# A minibinder against a Cro/CI family regulator

The binder covered a largely helical patch of a Cro/CI family transcriptional regulator from Candidatus Colimorpha enterica. On this surface, a phenylalanine and a short loop lay between glutamates on one side and arginines on the other. Every structure and outcome described here came from a model's prediction, and none from an experiment.

Target sequence: MKVTTVTSRQRLAENLRNYRKKEKISREELAFRCGISARQLADIETCKCSTTIDTVDRLSEGTGIDPCELLK

Starting binder, 93 residues: PSEVLRQLKRVVERVEREGIPKGNPNLVLREVREFGGEAARFLFFVVDAAYDSDSPEELDRRLDRVFRRHPEYRGEEREVRRLAKRIFRAVNQ

Here is the predicted structure of the unmutated complex.
Amino acid sequence: MKVTTVTSRQRLAENLRNYRKKEKISREELAFRCGISARQLADIETCKCSTTIDTVDRLSEGTGIDPCELLK
Amino acid sequence: PSEVLRQLKRVVERVEREGIPKGNPNLVLREVREFGGEAARFLFFVVDAAYDSDSPEELDRRLDRVFRRHPEYRGEEREVRRLAKRIFRAVNQ
Repeated sequence: MKVTTVTSRQRLAENLRNYRKKEKISREELAFRCGISARQLADIETCKCSTTIDTVDRLSEGTGIDPCELLK
Repeated sequence: PSEVLRQLKRVVERVEREGIPKGNPNLVLREVREFGGEAARFLFFVVDAAYDSDSPEELDRRLDRVFRRHPEYRGEEREVRRLAKRIFRAVNQ
């Protein structure tokens, strides 16, 4: 079984950045949609912090993307 | 005072009373979002700016962006900035 070197933090960060680019929205707008601070979102997008499962659920609700897809 | 200012004052008083730590503002932000409407969006961005800024200069720059996006609230800009600075002080002690 192949073990990837791309971390869950990296996958989440890239998926969120791609979502914002596709939706053409600011980080502040996505933070509002998810109900988290813009600073926390920036830290997630730059892999500066671990993210709780509850936070992934907030991100899922704000983006409409299933949690498993956010982490792929 | 306007509904926006009334709601912001309530948030300020809560933050000053409870001392919610910097880096964990999400409960307050989600409650602000529950106010509903465009006022809630504006208030979310103001409160978020006050929690997330590392200096008064950064806070002023972020508030400049908020008022550019929400010019309908420029009539209350002076008081909104004053209240946002109270949050900033409370969070950064």

The binder's helices 2 and 3 lay across the target's Phe32 and its Gly35 to Ser37 loop, while helix 4 reached the target's Glu28. Each design was made from the current lead, initially this starting binder, and compared with it. All substitutions were in the binder.

Design 1. N26A/F44L changed Asn26 in helix 2, which touched target Ile36 and hydrogen-bonded to target Gln40 and the Ser37 backbone, and Phe44 in helix 3, which rested against target Ala31, Phe32 and Gly35. With these substitutions, the complex was predicted to form far less readily. No reliable binding arrangement emerged. Alanine lacks the hydrogen-bonding amide and leucine lacks the flat ring, so either could have been responsible.

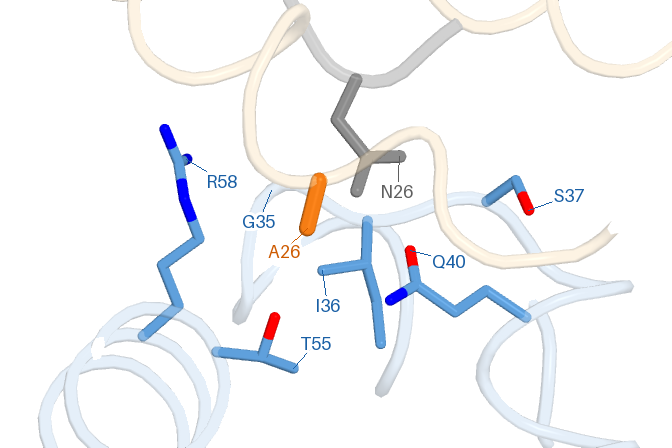
N26A near target Ile36, Ser37 and Gln40, with the old side chain gray, the new one orange and target residues blue. The close-ups each come from a single predicted structure, whose polar contacts are dashed; some don't hold up in repeat predictions, and the text doesn't count them.

Design 2. R30A/R41L/F44L replaced Phe44 again, along with Arg30 in helix 2, which touched target Gly35 near the like-charged Arg58, and Arg41 in helix 3, which salt-bridged target Glu29 and lay against Phe32. The predicted verdict was strongly unfavorable, and the model could not place the binder with confidence. Any relief of repulsion was perhaps outweighed by losing a salt bridge and aromatic packing.

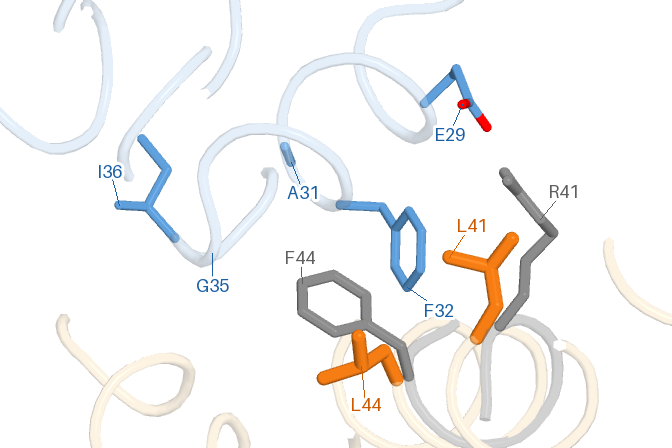
F44L and R41L, overlaid on the earlier complex, near target Glu29, Ala31 and Phe32.

Design 3. L29Q/F44T put polar side chains in place of Phe44 and of Leu29, a helix 2 residue resting on target Ser37. The computed result was a severe impairment, with no dependable docking. Stripping hydrophobic cover from the middle of the patch was a plausible cause.

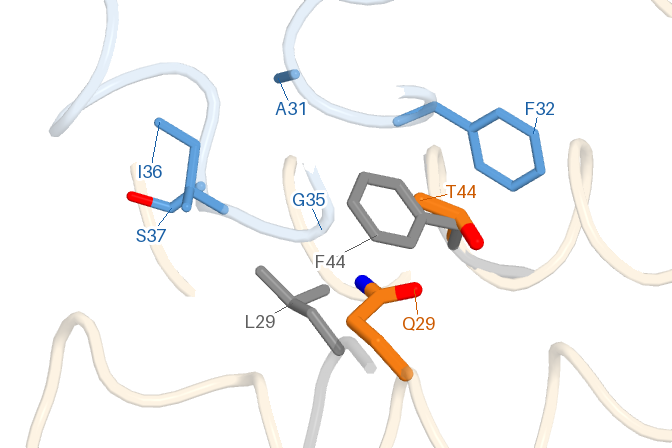
F44T and L29Q, overlaid on the earlier complex, near target Phe32, Gly35 and Ser37.

Design 4. L29W/F45V/D48H/R69Y altered Leu29 and three other contact residues. In helix 3, Phe45 lay against target Glu28 and Phe32, and Asp48 touched target Ser37 and hydrogen-bonded to the Ala38 backbone. In helix 4, Arg69 salt-bridged target Glu28. The set produced much weaker predicted binding and left the binder's position uncertain. Added bulk near the target's loop or reduced cover on its Phe32 could have contributed.

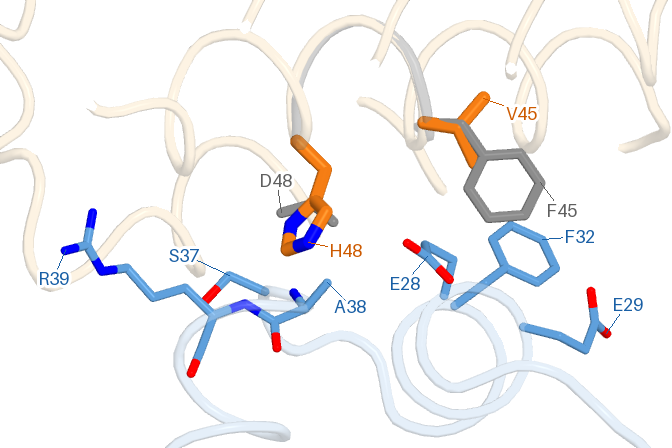
F45V and D48H, overlaid on the earlier complex, near target Glu28, Phe32, Ser37 and Ala38.

Design 5. N24E/R33K/E72Q changed two loop residues with no steady target contact, plus Arg33 in helix 2, which touched target Phe32 and hydrogen-bonded to the backbones of target Phe32 and Arg33. Predicted affinity rose, and this became the current lead. Binder Lys33 lay against both target residues but hydrogen-bonded only to the Arg33 backbone, and binder Asp52 lost a backbone hydrogen bond to target Arg39. Lysine may have suited the helix end, where carbonyls are exposed, but no substitution could be credited alone.

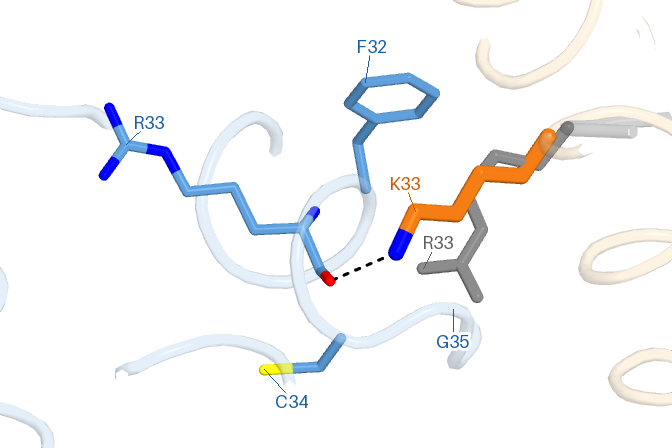
R33K beside target Phe32, Arg33 and Gly35.

Design 6. P25N/R30K/K33F/D48Y replaced Pro25 in helix 2, which only grazed target Ser37, and Arg30, now touching target Gly35 and Arg58. It also put rings in place of Lys33 and Asp48, both hydrogen-bonded to the target's backbone. The modelled effect on binding was strongly negative, and no trustworthy complex resulted. The rings probably could not reproduce those bonds.

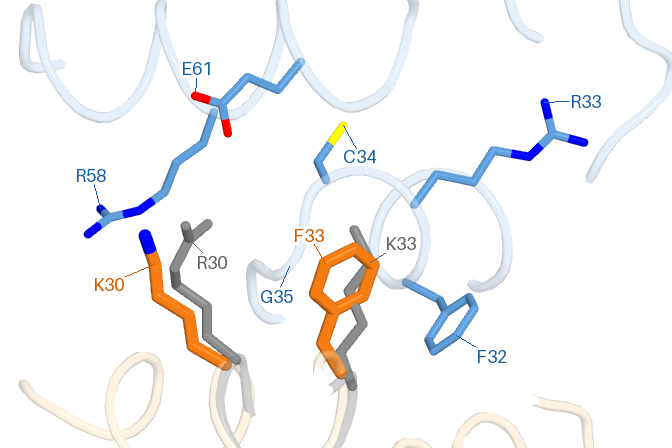
K33F and R30K, overlaid on the earlier complex, near target Phe32, Arg33 and Arg58.

Design 7. L29R/K33R/D52G/R65Q restored arginine at position 33 and replaced Leu29, beside target Ser37. It also removed the salt bridges from Asp52 in helix 3 to target Arg39 and from Arg65 in helix 4 to target Glu28. The complex was expected to form far less readily, and its geometry was unresolved. Since the starting binder had accommodated arginine at 33, the other substitutions were likelier causes.

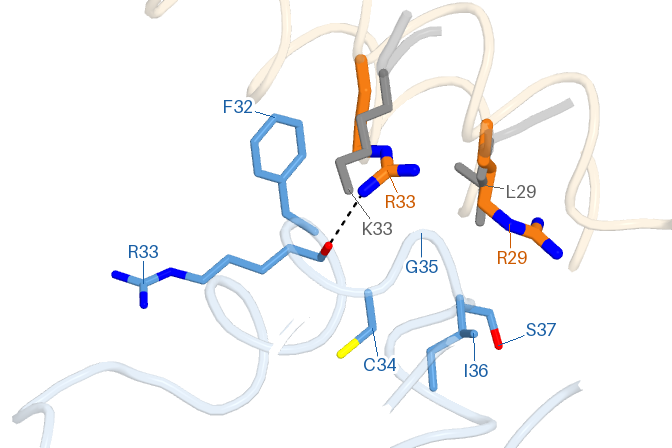
K33R and L29R near target Phe32, Arg33 and Ser37.

Design 8. N26I/R41V/F45H exchanged Asn26, bonded to target Ser37 and Gln40, and two residues flanking target Phe32, Arg41 and Phe45. The computed verdict was heavily unfavorable. Ile26 touched target Ile36 and Arg58 without hydrogen bonding, and Val41 kept target Phe32 but lost Glu29. His45 left target Phe32 while gaining a hydrogen bond to the Glu28 backbone. Binder Asp52 and Asp54 gained interactions with target Arg39, apparently too little to compensate.

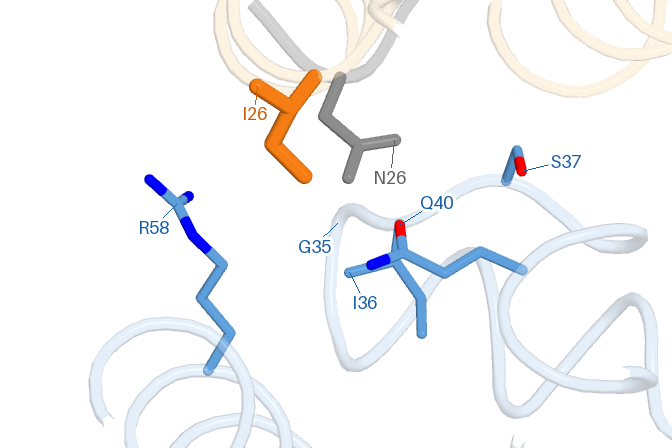
N26I near target Ile36, Ser37, Gln40 and Arg58.

Design 9. L8F/E31F introduced phenylalanines in helices 1 and 2, where neither old residue had steady contact with the target. The prediction was an improvement, and this became the current lead. Neither ring engaged the target, so contacts did not explain the gain. Better packing within the binder was one possibility.

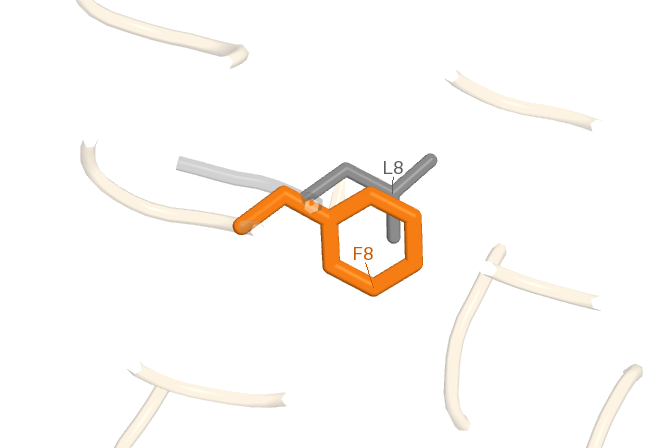
L8F, with no target residue close enough to draw.

Design 10. V32A/Y73F/E76D changed residues in helix 2, a loop and helix 5, none in steady contact with the target. It produced much weaker modelled binding. The new residues also stayed clear, and binder Leu29 even gained contact with target Ile36. The interface offered no explanation, though shrinking Val32 may have loosened the support for helix 2.

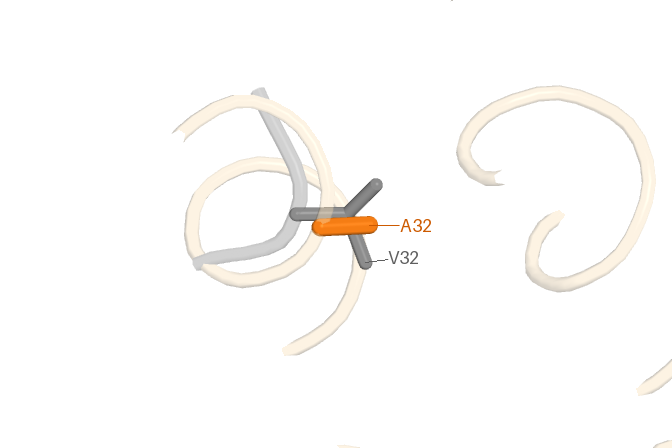
V32A, with no target residue near enough to show.

Design 11. K33L/R41L/R65S removed positive charges that had engaged the target's Arg33 backbone, Glu29 and Glu28, respectively. Computed affinity fell steeply. Both leucines still touched target Phe32, but the polar bonds were gone, Ser65 made no lasting contact, and binder Arg30 left target Gly35. Hydrophobic contact alone seemed insufficient here.

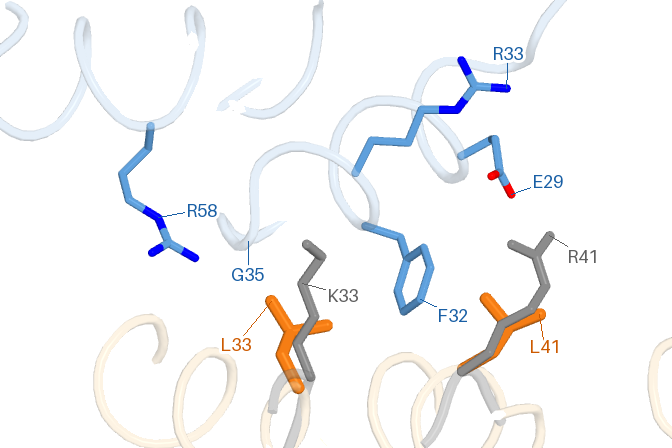
K33L and R41L near target Glu29, Phe32 and Arg33.

Design 12. G19R/R69E changed Gly19, a loop residue clear of the target, and reversed the charge of Arg69, which salt-bridged target Glu28. The predicted effect on binding was about neutral, and the current lead stayed. Neither new residue held a target contact. The bridge therefore appeared dispensable, perhaps because binder Arg65 also paired with that glutamate.

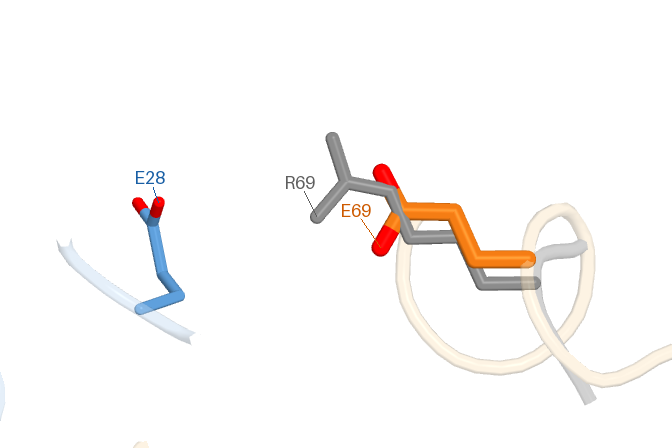
R69E near target Glu28.

Design 13. R41F/D48E/R65I replaced the arginines paired with target Glu29 and Glu28 and lengthened Asp48, beside target Ser37 and Ala38. The complex was predicted to form less readily. Phe41 lay against target Glu29 and Phe32, Glu48 hydrogen-bonded to the backbones of target Ala38 and Arg39, and Ile65 made no steady contact. Binder Ala40 reached target Phe32, but binder Phe45 left it and Lys33 lost its hydrogen bond. The new contacts probably did not repay these losses and the missing salt bridges.

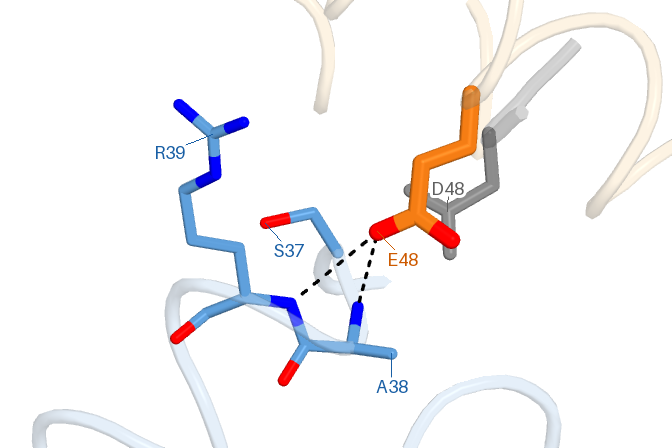
D48E beside target Ser37, Ala38 and Arg39.

Design 14. K33S/R41I/D52E replaced Lys33 and Arg41, both against target Phe32, and lengthened Asp52, the partner of target Arg39. The modelled verdict was sharply unfavorable. Glu52 kept the salt bridge, but Ser33 only brushed target Phe32, and Ile41 touched that ring without pairing with Glu29. Binder Phe45 also left the ring and Asp48 lost its backbone hydrogen bond, suggesting that the disturbance spread along helix 3.

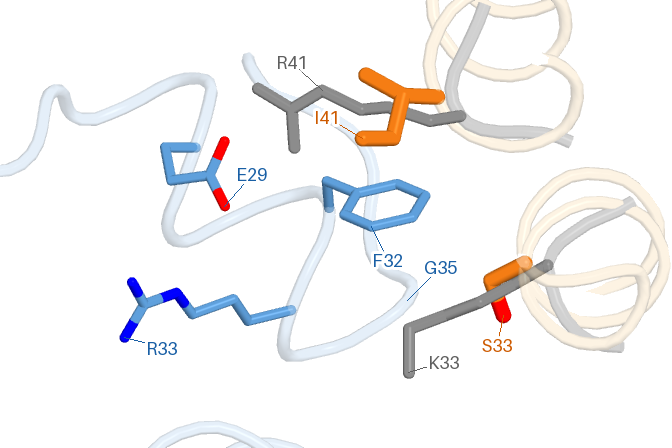
K33S and R41I near target Glu29, Phe32 and Arg33.

Design 15. K33W/R41H/F44H/D52Q changed three residues around target Phe32 and neutralized Asp52, opposite target Arg39. The prediction was a large impairment, with no convincing placement of the binder. Histidine is shorter than arginine and more polar than phenylalanine, so both charge pairing and packing may have suffered.

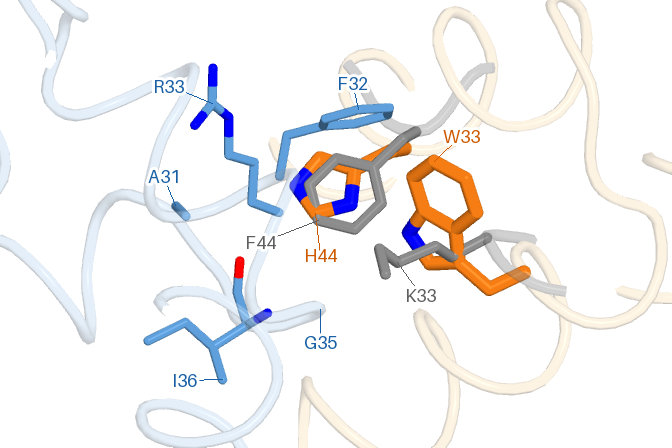
F44H and K33W near target Ala31, Phe32 and Arg33.

Design 16. N26I/L29F/R30L/D52P altered the helix 2 residues facing target Gly35, Ile36 and Ser37, and put proline in place of the aspartate paired with target Arg39. It produced far weaker computed binding, and the model settled on no clear complex. Lost polar bonds, or proline distorting helix 3, could have explained this.

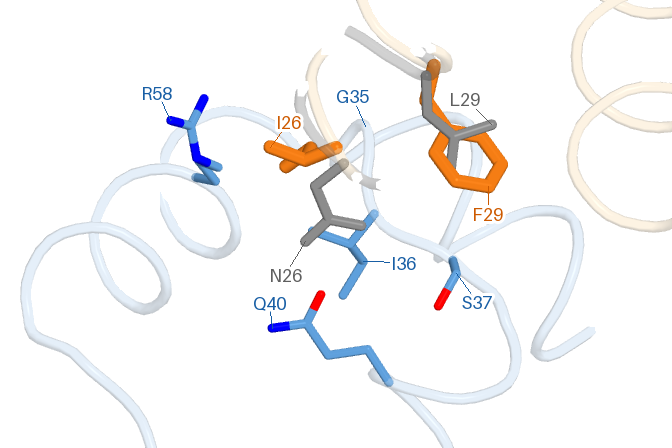
N26I and L29F near target Ile36, Ser37 and Gln40.

Design 17. L27R/E34S/V66I/F67L changed two residues in helix 2 and two in helix 4, none with a steady target contact. Predicted affinity rose, and this became the current lead. The new side chains did not engage the target either, so any benefit was presumably indirect, through the binder's own packing or charge.

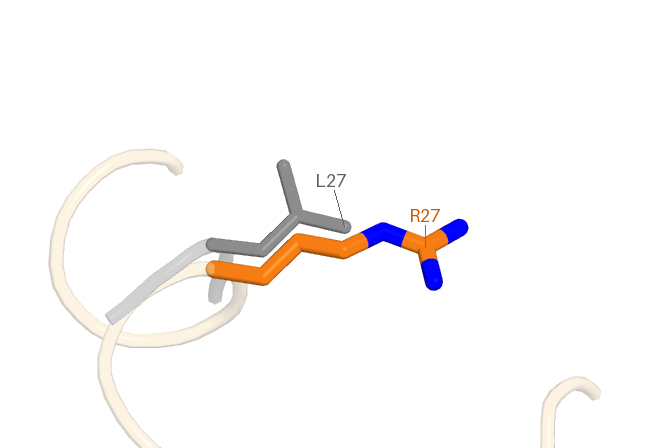
L27R, with no target residue within drawing range.

Design 17 was the best overall, carrying the substitutions of designs 5, 9 and 17. It was predicted to bind far better than the starting binder, with a confidently modelled interface.

Final sequence: PSEVLRQFKRVVERVEREGIPKGEPNRVLRFVKSFGGEAARFLFFVVDAAYDSDSPEELDRRLDRILRRHPQYRGEEREVRRLAKRIFRAVNQ

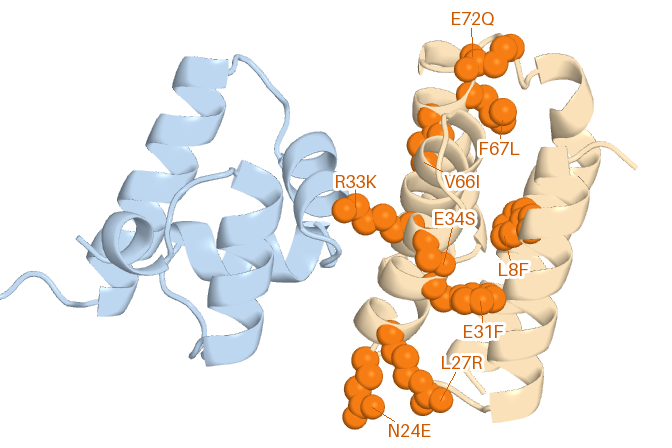
The final complex, with the target pale blue, the binder pale orange and side chains that differ from the start as orange spheres.

The predictions favored surrounding target Phe32 with the binder's aromatic Phe44 and Phe45 and the long, positive Lys33 and Arg41. Those last two also bonded to the target's Arg33 backbone and Glu29, respectively. Along the target's loop, they favored a hydrogen-bonding amide at binder position 26, leucine at 29 and arginine at 30. Aspartates at binder positions 48 and 52 suited the target's Ala38 backbone and Arg39. Salt bridges to target Glu28 looked less essential, since the final interface had none.

The predictions disfavored trading these polar bonds for purely hydrophobic contact, replacing either phenylalanine with something smaller or more polar, and putting rings at binder positions 29, 33 or 48. Because substitutions always came in groups, these preferences remained inferences. The gains came from preserving the interface, with only a conservative change at position 33, while varying residues outside it, although design 10 showed that such changes could also be costly.